Researcher: The target is a DUF6894 family protein from Methylobacterium, and the sequence may be one domain of it: MPGWPGPSRPETVAVARYFFEIENGGLHRDDTGAECRDLDEVRAIAVRTLTGIAAEEAVLHDRHTIAVAVRDAAGTSVLDVTLTLTAAWSRRPEA
The starting binder is a nanobody, numbered like the target by simple count along the chain: QVQLVESGGGVVQAGGSLRLSCAASGSDYRILEMAWYRQAPGNVRRLVAAIMTLTGEPNYEDSVRGRFTISRDNAENTVSLQMNSLKPEDTAIYYCNVFYFSKSKFSIGESWGQGTQVTVSS

A model of the two together, with the target as the first chain:
Amino acid sequence: MPGWPGPSRPETVAVARYFFEIENGGLHRDDTGAECRDLDEVRAIAVRTLTGIAAEEAVLHDRHTIAVAVRDAAGTSVLDVTLTLTAAWSRRPEA
Amino acid sequence: QVQLVESGGGVVQAGGSLRLSCAASGSDYRILEMAWYRQAPGNVRRLVAAIMTLTGEPNYEDSVRGRFTISRDNAENTVSLQMNSLKPEDTAIYYCNVFYFSKSKFSIGESWGQGTQVTVSS
Repeated sequence: MPGWPGPSRPETVAVARYFFEIENGGLHRDDTGAECRDLDEVRAIAVRTLTGIAAEEAVLHDRHTIAVAVRDAAGTSVLDVTLTLTAAWSRRPEA
Repeated sequence: QVQLVESGGGVVQAGGSLRLSCAASGSDYRILEMAWYRQAPGNVRRLVAAIMTLTGEPNYEDSVRGRFTISRDNAENTVSLQMNSLKPEDTAIYYCNVFYFSKSKFSIGESWGQGTQVTVSS
């Protein structure tokens, strides 16, 4: 819905709401979103979320993928960040 | 949600200093970014300073660069704004803002403080 046009509406509306969906073995929707001041903040928040999850799941399978997908309020994809951990023993541990 | 407790506002003469503080608390949260915004009467809320929790890299609005210093105590999840050489145009309500990761909801969230008045008189 278009709002009222203010005298300087485009210049005074700097922040926008973004939705950060997280995939870590399953999809975690973001129904609330967050207002970010620019796309640099969007990227920083997404990357920090991803790396923080990875750090807490340091005891992982030999392959694990975590992703953050960011959408704007219109549902348009803005950013996708993916981290994949792959671990392989150089010598097989004794079973 | 992350709970925010702000302090340090007040009335000061031009050229003076104030230190604002904001403590973020709660369980099952990881703080991602902390920031201060301000809103003067009749104006939109604008960023003053922000700090990313991992790198500690600050970001400042041009009008406060060199006068204000944002800092974070990682152990306390506390962000402070040291405001020096205050001018009447710095008069505003100052708001603490945080972005966090909720472990229980597995999602990103945002919280705002209640705001604290800073008044700089000539």
Every structure discussed here, and every verdict on whether a change helps or hurts binding, is a computed prediction that no measurement has confirmed.

The first variant is Met52Asp, in CDR2. In the starting design, which serves as the template, Met52 lies against the target's Ala44 and Arg48. What does an acid do there?

Modeller: It is predicted to improve binding, so Asp52 enters the template. The modelled aspartate forms a salt bridge with the target's Arg48. A likely reason is charge: methionine offers a basic residue only packing, while aspartate offers it an opposite charge.

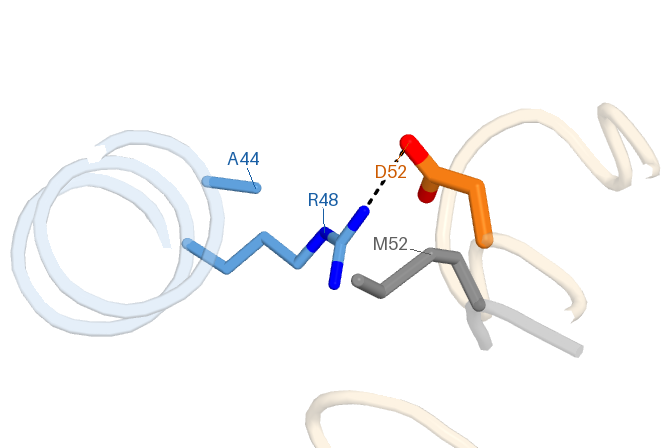
Close-up of Met52Asp beside the target's Ala44 and Arg48, with the old side chain in gray, the new one in orange and the target's residues in blue. These views use one predicted model apiece and draw its polar contacts as dashes; some don't hold up in repeat predictions, and the text doesn't count them.

Researcher: Next is Phe99Tyr, in CDR3. The template's Phe99 is surrounded by target residues Ala34, Glu35, Cys36, Glu41 and Ile45. Tyrosine keeps the ring and adds a hydroxyl. How does it fare?

Modeller: Predicted affinity falls, and Phe99 stays. Tyr99 gains hydrogen bonds to Glu41 and to the backbone of Glu35, but it loses its contact with Cys36, and the binder's Leu32 no longer packs on Ile45. Perhaps the added polar group costs more packing than its hydrogen bonds repay.

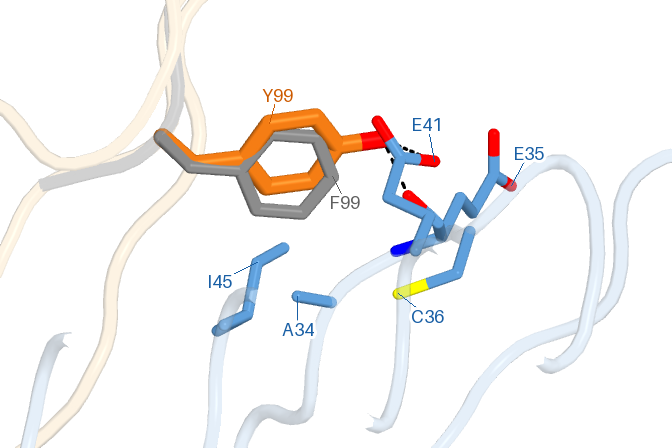
Close-up of Phe99Tyr with the target's Ala34, Glu35, Cys36, Glu41 and Ile45.

Researcher: Glu110Val is also in CDR3, near its end. In the current template Glu110 makes only slight contact with the target's Ala34 and Glu35. Does a small hydrophobic residue change anything?

Modeller: Hardly; binding is predicted to be about the same, and the template keeps Glu110. Val110 packs on Ala34, while the binder's Phe99 loses its own contact with that residue. One contact seems to replace another, which would fit the flat result.

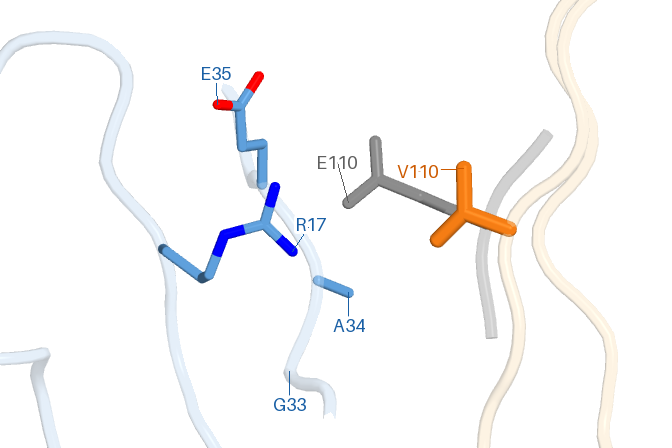
Close-up of Glu110Val with the target's Arg17, Gly33, Ala34 and Glu35.

Researcher: Now a variant with two changes, Arg30Lys in CDR1 and Phe99Ile in CDR3. Arg30 packs on the target's Gly52 and forms a salt bridge with Glu56. Phe99 still has its five neighbors, from Ala34 to Ile45. What happens when both are replaced?

Modeller: The pair is less likely to bind, by the model, so neither change is kept. Lys30 has little more than a glancing contact with Gly52, and the salt bridge to Glu56 is gone. Ile99 reaches only Ala34 and Ile45. Leu32 also loses its packing on Ile45 and Arg48, although Glu110 gains a salt bridge with the target's Arg17. Lost charge pairing and lost packing could both contribute, and this variant cannot separate them.

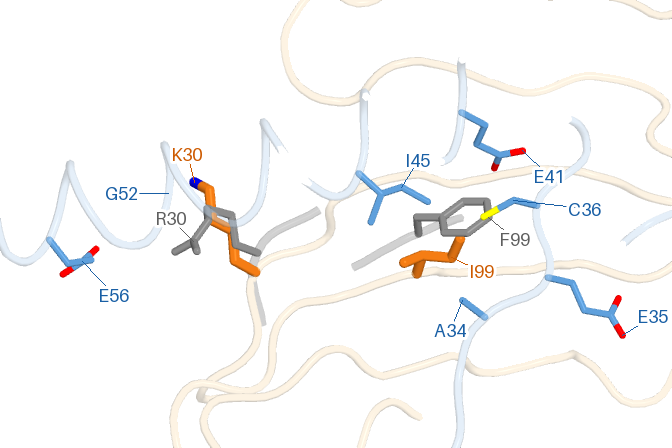
Close-up of Phe99Ile and Arg30Lys with the target's Ala34, Glu35, Cys36, Glu41, Ile45, Gly52 and Glu56.

Researcher: Ser107Pro concerns a CDR3 residue with no lasting contact to the target. Is the position free to vary?

Modeller: Not for proline: the change is predicted to impair binding severely, and Ser107 remains. The model no longer places the binder on the target with any confidence, so there are no new contacts to interpret. Since the serine touches little, the problem probably lies in the loop itself, because proline restricts the backbone.

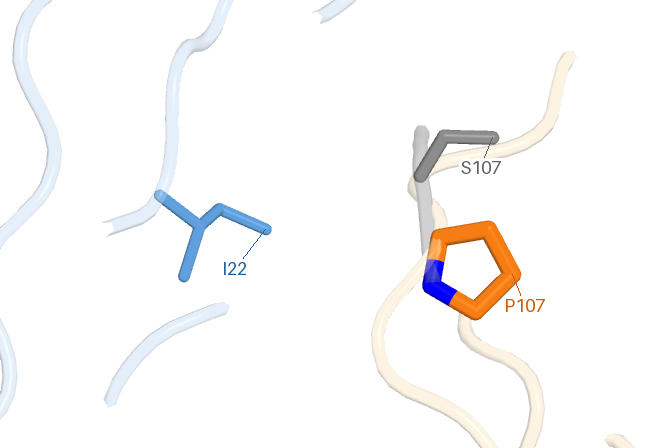
Close-up of Ser107Pro near the target's Ile22.

Researcher: One position earlier in CDR3, Phe106 packs on the target's Ile22, Asn24, His28 and Ile53. The variant is Phe106Leu, which stays hydrophobic but gives up the ring. Is that enough?

Modeller: By the score it is far inferior, and Phe106 stays in the template. The predicted pose shifts, leaving Leu106 against Ile53, Glu56 and Glu57. Around it, Arg30 loses Gly52, Phe99 loses Cys36, and Phe101 trades Ile22 for Gly52. A leucine may be too small to fill the space the aromatic ring occupied.

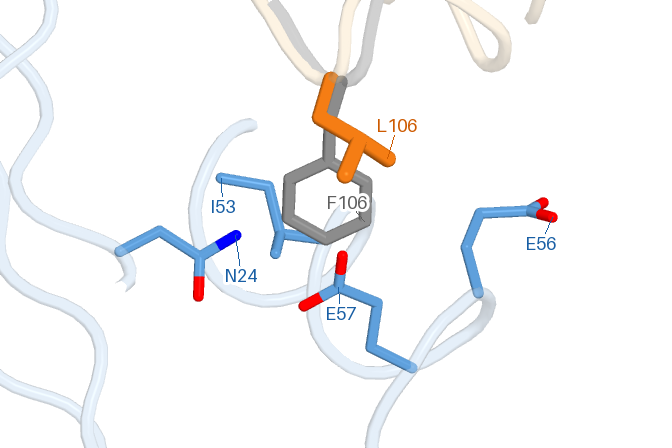
Close-up of Phe106Leu with the target's Asn24, Ile53, Glu56 and Glu57, the old binder laid onto the new pose.

Researcher: The same phenylalanine can also become threonine, Phe106Thr, which is smaller again and polar. Where does that land?

Modeller: It is predicted to bind about as well as the template, which is left unchanged. The pose shifts here too, and Thr106 keeps contact with Ile22 and His28 only. Size therefore cannot be the whole explanation for the leucine result, and the contacts do not show why threonine is tolerated.

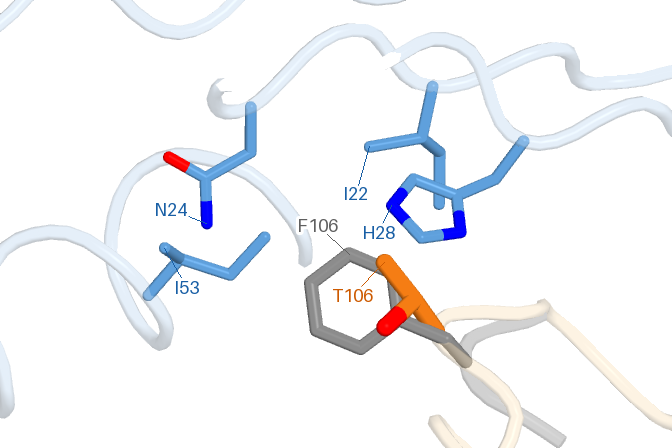
Close-up of Phe106Thr with the target's Ile22, Asn24, His28 and Ile53.

Researcher: Another double variant, all in CDR3: Phe99His and Ile108Val. Phe99 has the same five target neighbors as before, and Ile108 packs on Phe20, Ile45 and Thr49. What do the two do together?

Modeller: Together they are predicted to boost binding, and both join Asp52 in the template. His99 makes a hydrogen bond to the backbone of Glu35 and still packs on Ile45. Val108 keeps all three of isoleucine's contacts, and Glu110 now forms a salt bridge with Arg17. Histidine may suit this spot by being polar as well as aromatic, but the variant does not show which change brings the gain.

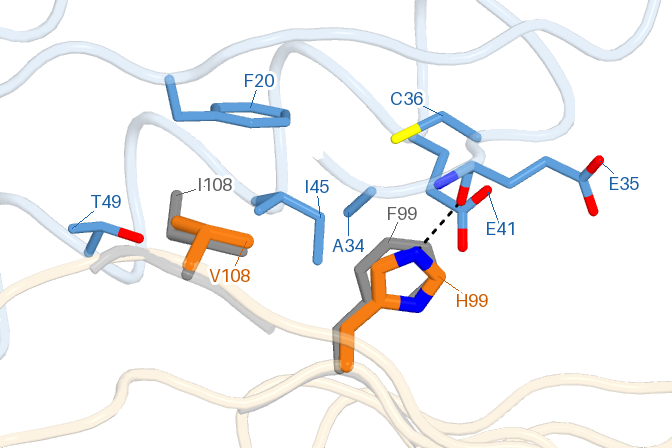
Close-up of Phe99His and Ile108Val with the target's Phe20, Ala34, Glu35, Cys36, Glu41, Ile45 and Thr49.

Researcher: Asn59Thr lies at the edge of the interface, in CDR2, where Asn59 only grazes the target's Arg37. Does it matter?

Modeller: Apparently not. The model sees no real difference, and Asn59 is retained. Thr59 has no lasting contact with the target, and since the asparagine had so little to lose, a flat result is unsurprising.

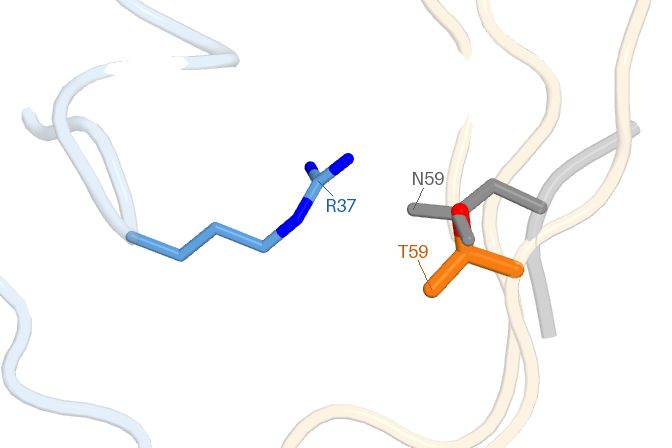
Close-up of Asn59Thr near the target's Arg37.

Researcher: Next come Leu54Glu in CDR2 and Glu110Lys in CDR3, changed together. Leu54 packs on the target's Arg48. Glu110 now has a salt bridge with Arg17, a hydrogen bond to the backbone of Glu35 and packing on Ala34 and Glu35, though its charge also sits close to the like charge of Glu35. How does the pair do?

Modeller: Predicted affinity drops, so both original residues stay. Glu54 makes no steady contact, despite the nearby arginine. Lys110 keeps the hydrogen bond to the backbone of Glu35 and packs on that residue, but a positive side chain cannot form a salt bridge with Arg17. His99 gains contact with Glu41. The losses at 54 and 110 may each play a part, in unknown shares.

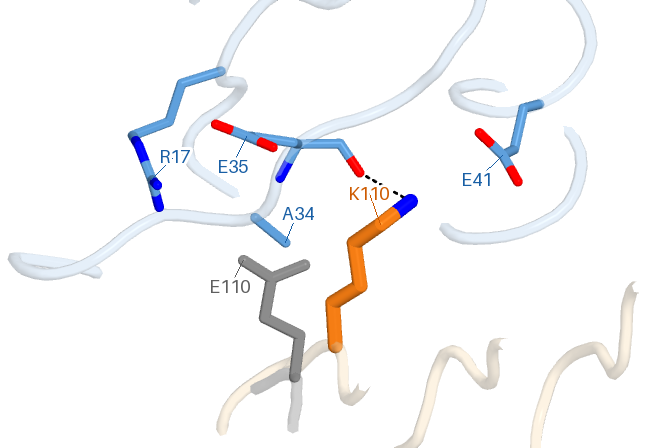
Close-up of Glu110Lys with the target's Arg17, Ala34, Glu35 and Glu41.

Researcher: Back to CDR2 for Asp52Tyr. The template's Asp52 holds its salt bridge with Arg48. Can a large aromatic residue stand in for it?

Modeller: It seems so, with binding predicted to be roughly unchanged; Asp52 stays. Tyr52 packs on Ala44 and Arg48 and makes a hydrogen bond to Arg37. The broader contact may make up for the missing charge pair.

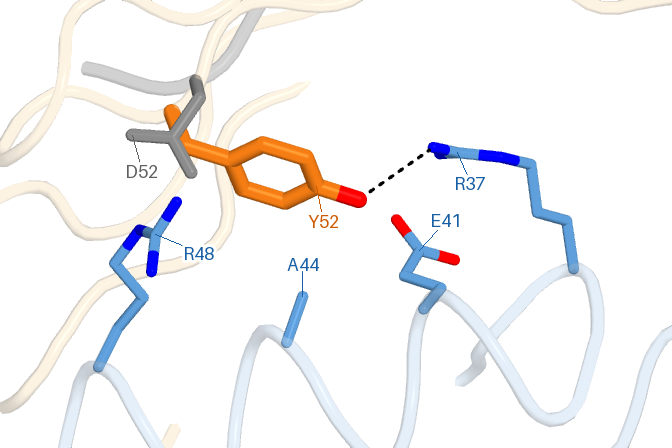
Close-up of Asp52Tyr with the target's Arg37, Glu41, Ala44 and Arg48.

Researcher: The next variant pairs Glu33Leu in CDR1 with Asp52Asn in CDR2. Glu33 forms a salt bridge with the target's Arg37 and packs on Glu41, whose like charge is close by. Asp52 is paired with Arg48. What follows from removing both acids?

Modeller: Binding is predicted to suffer badly, and both acids remain in the template. Leu33 still packs on Glu41 but cannot pair with Arg37, and Asn52 has no steady contact. The binder's Thr53 picks up a hydrogen bond to Arg48, while Leu32 loses Ile45 and Glu110 loses Arg17. Two salt bridges to basic residues disappear at once, a plausible cause, though the blame cannot yet be divided.

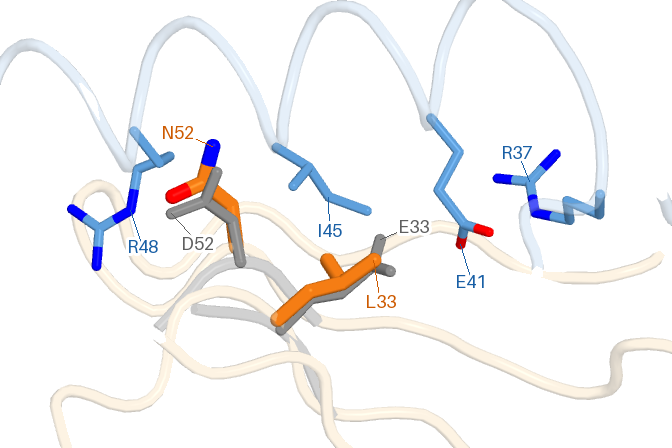
Close-up of Glu33Leu and Asp52Asn with the target's Arg37, Glu41, Ile45 and Arg48.

Researcher: Glu110Asn returns to the end of CDR3. The template's Glu110 has its salt bridge with Arg17 and its hydrogen bond to the backbone of Glu35, with the like charge of Glu35 alongside. What does the neutral amide do?

Modeller: This variant is more likely to bind, by the model, and Asn110 joins the template. The salt bridge to Arg17 is lost, but Asn110 keeps the hydrogen bond to the backbone of Glu35 and adds one to its side chain. The framework residues Tyr37 and Val44 also gain contacts, with Val15 and with Thr12 and Ala14. Removing a negative charge from beside Glu35 while keeping a polar group is a reasonable explanation.

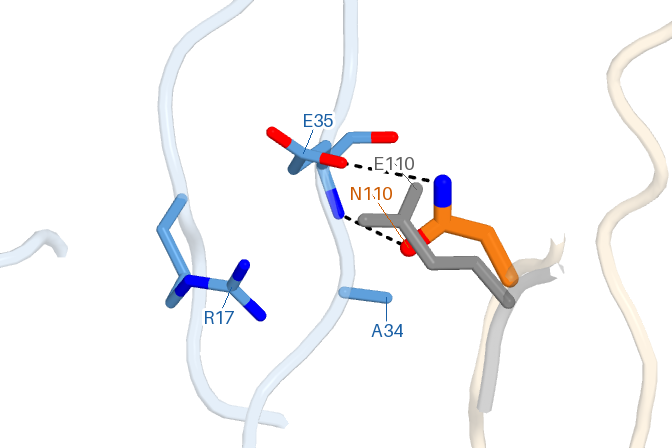
Close-up of Glu110Asn with the target's Arg17, Ala34 and Glu35.

Researcher: Phe106Trp tests a larger aromatic residue against Ile22, Asn24, His28 and Ile53. Is there room?

Modeller: There appears to be, but no benefit: predicted binding stays level and Phe106 is kept. Trp106 holds all four contacts and adds Glu57, while Val108 loses its packing on Ile45. That trade may be why the extra size gains nothing.

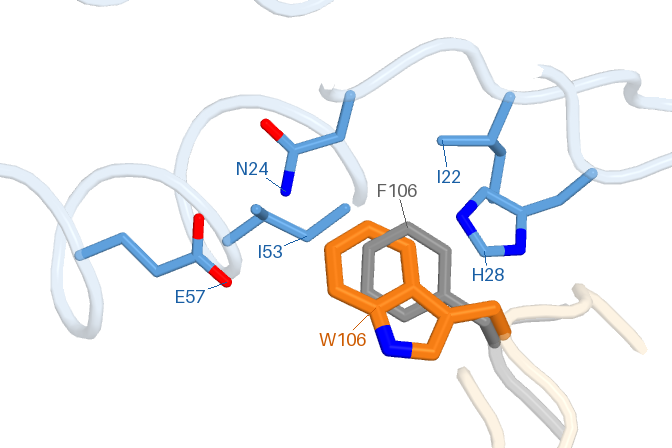
Close-up of Phe106Trp with the target's Ile22, Asn24, His28, Ile53 and Glu57.

Researcher: His99Phe puts the original residue back at 99, with Val108 and Asn110 left in place. His99 has its hydrogen bond to the backbone of Glu35 and its packing on Ile45. Does the template miss the histidine?

Modeller: Yes, the reversal is predicted to diminish binding, and His99 stays. Phe99 regains contact with Ala34, Glu35, Cys36, Glu41 and Ile45, yet loses the hydrogen bond. More contacts do not mean a better prediction here. In this template, at least, histidine itself is favored, perhaps for its polarity.

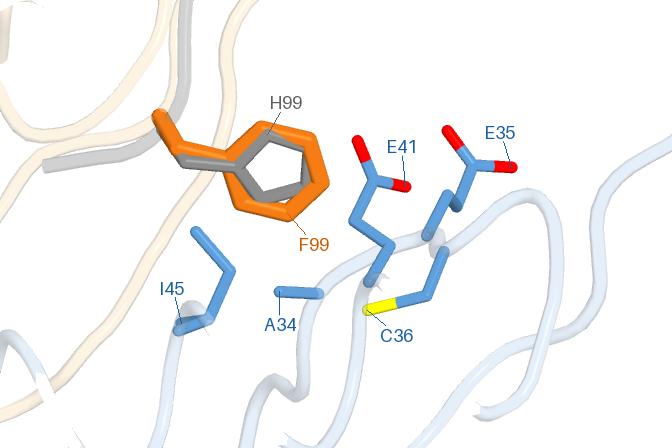
Close-up of His99Phe with the target's Ala34, Glu35, Cys36, Glu41 and Ile45.

Researcher: Asn110Tyr replaces the small amide that bonds to both the side chain and the backbone of Glu35. Can tyrosine do the same job?

Modeller: No, by the score it is greatly inferior, and Asn110 remains. Tyr110 makes a hydrogen bond to Arg17 and packs on Ala34 and Glu35, but both bonds to Glu35 are gone. Nearby, Trp112 loses its hydrogen bond to Glu35, Tyr37 loses Val15 and Val44 loses Ala14. The ring is probably too bulky for this spot.

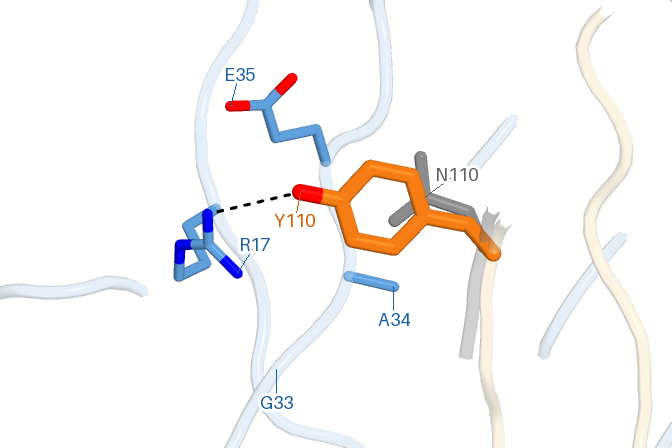
Close-up of Asn110Tyr with the target's Arg17, Gly33, Ala34 and Glu35.

Researcher: Asp52Asn now comes on its own, with Glu33 intact. Asp52 packs on Arg48 and forms a salt bridge with it. Is the charge essential?

Modeller: The prediction says it is not: binding is about equal, and the template keeps Asp52. Asn52 merely brushes Ala44. The salt bridge may therefore be worth little in this template. That points toward Glu33Leu as the main source of the earlier large loss, though the template then still had Glu110.

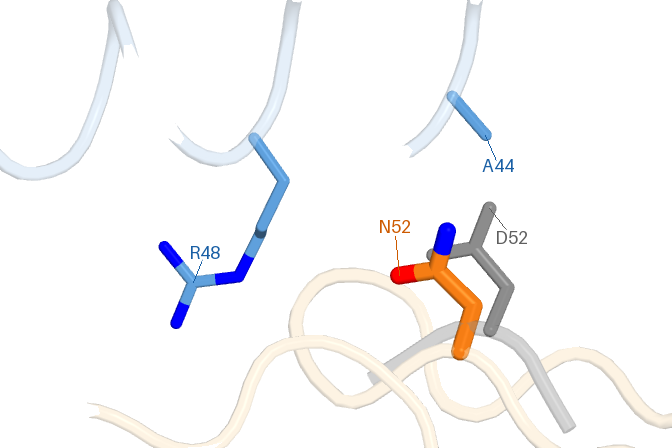
Close-up of Asp52Asn with the target's Ala44 and Arg48.

Researcher: Which design stands as the overall best?

Modeller: It is the template carrying Met52Asp, Phe99His, Ile108Val and Glu110Asn, predicted to be far better than the starting design: QVQLVESGGGVVQAGGSLRLSCAASGSDYRILEMAWYRQAPGNVRRLVAAIDTLTGEPNYEDSVRGRFTISRDNAENTVSLQMNSLKPEDTAIYYCNVHYFSKSKFSVGNSWGQGTQVTVSS

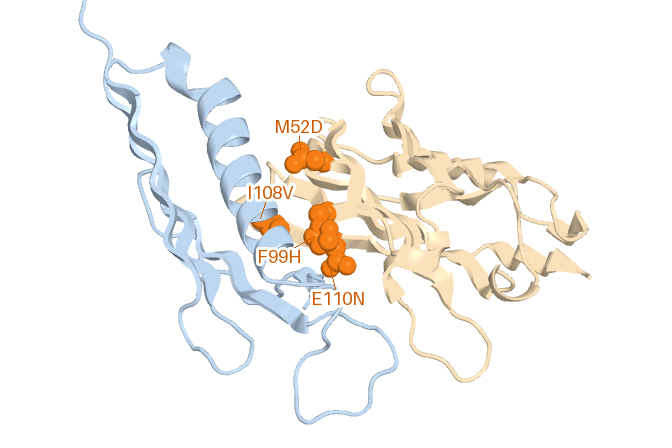
The whole final complex, with the target in pale blue, the binder in pale orange and the side chains that differ from the start as orange spheres.

Researcher: What does this target want from a binder, then?

Modeller: The predictions favor a CDR3 that covers the target's hydrophobic patch and finishes with small polar contacts. At 106, an aromatic residue suits Ile22, Asn24, His28 and Ile53; tryptophan and, less explicably, threonine do about as well, but leucine is best avoided. Phe101 packs on Ile22, Thr49 and Ile53, and a compact hydrophobic residue at 108 fits Phe20, Ile45 and Thr49, though 101 is untested and 108 was changed only alongside 99.

At 99, histidine is favored over phenylalanine, and tyrosine also fell short of phenylalanine; isoleucine did poorly, but only alongside Arg30Lys. At 110, beside Glu35, a small neutral polar residue looks best. Valine merely matched glutamate in an earlier template, tyrosine is strongly disfavored, and lysine is doubtful, having been tried only with Leu54Glu. Proline at 107 should be avoided even though the serine touches nothing.

Charge matters around the edges. The target's Arg37 and Arg48 invite acids, and Glu33 looks worth keeping for Arg37, although its loss was tested only together with Asp52Asn. Position 52 is more forgiving: aspartate improves on methionine, but asparagine and tyrosine match it later. Arg30 and Lys103 both pair with the target's Glu56, so basic residues make sense there, with the caution that 103 is untested and 30 was changed only in a pair. Position 59 has little influence in the one change tried.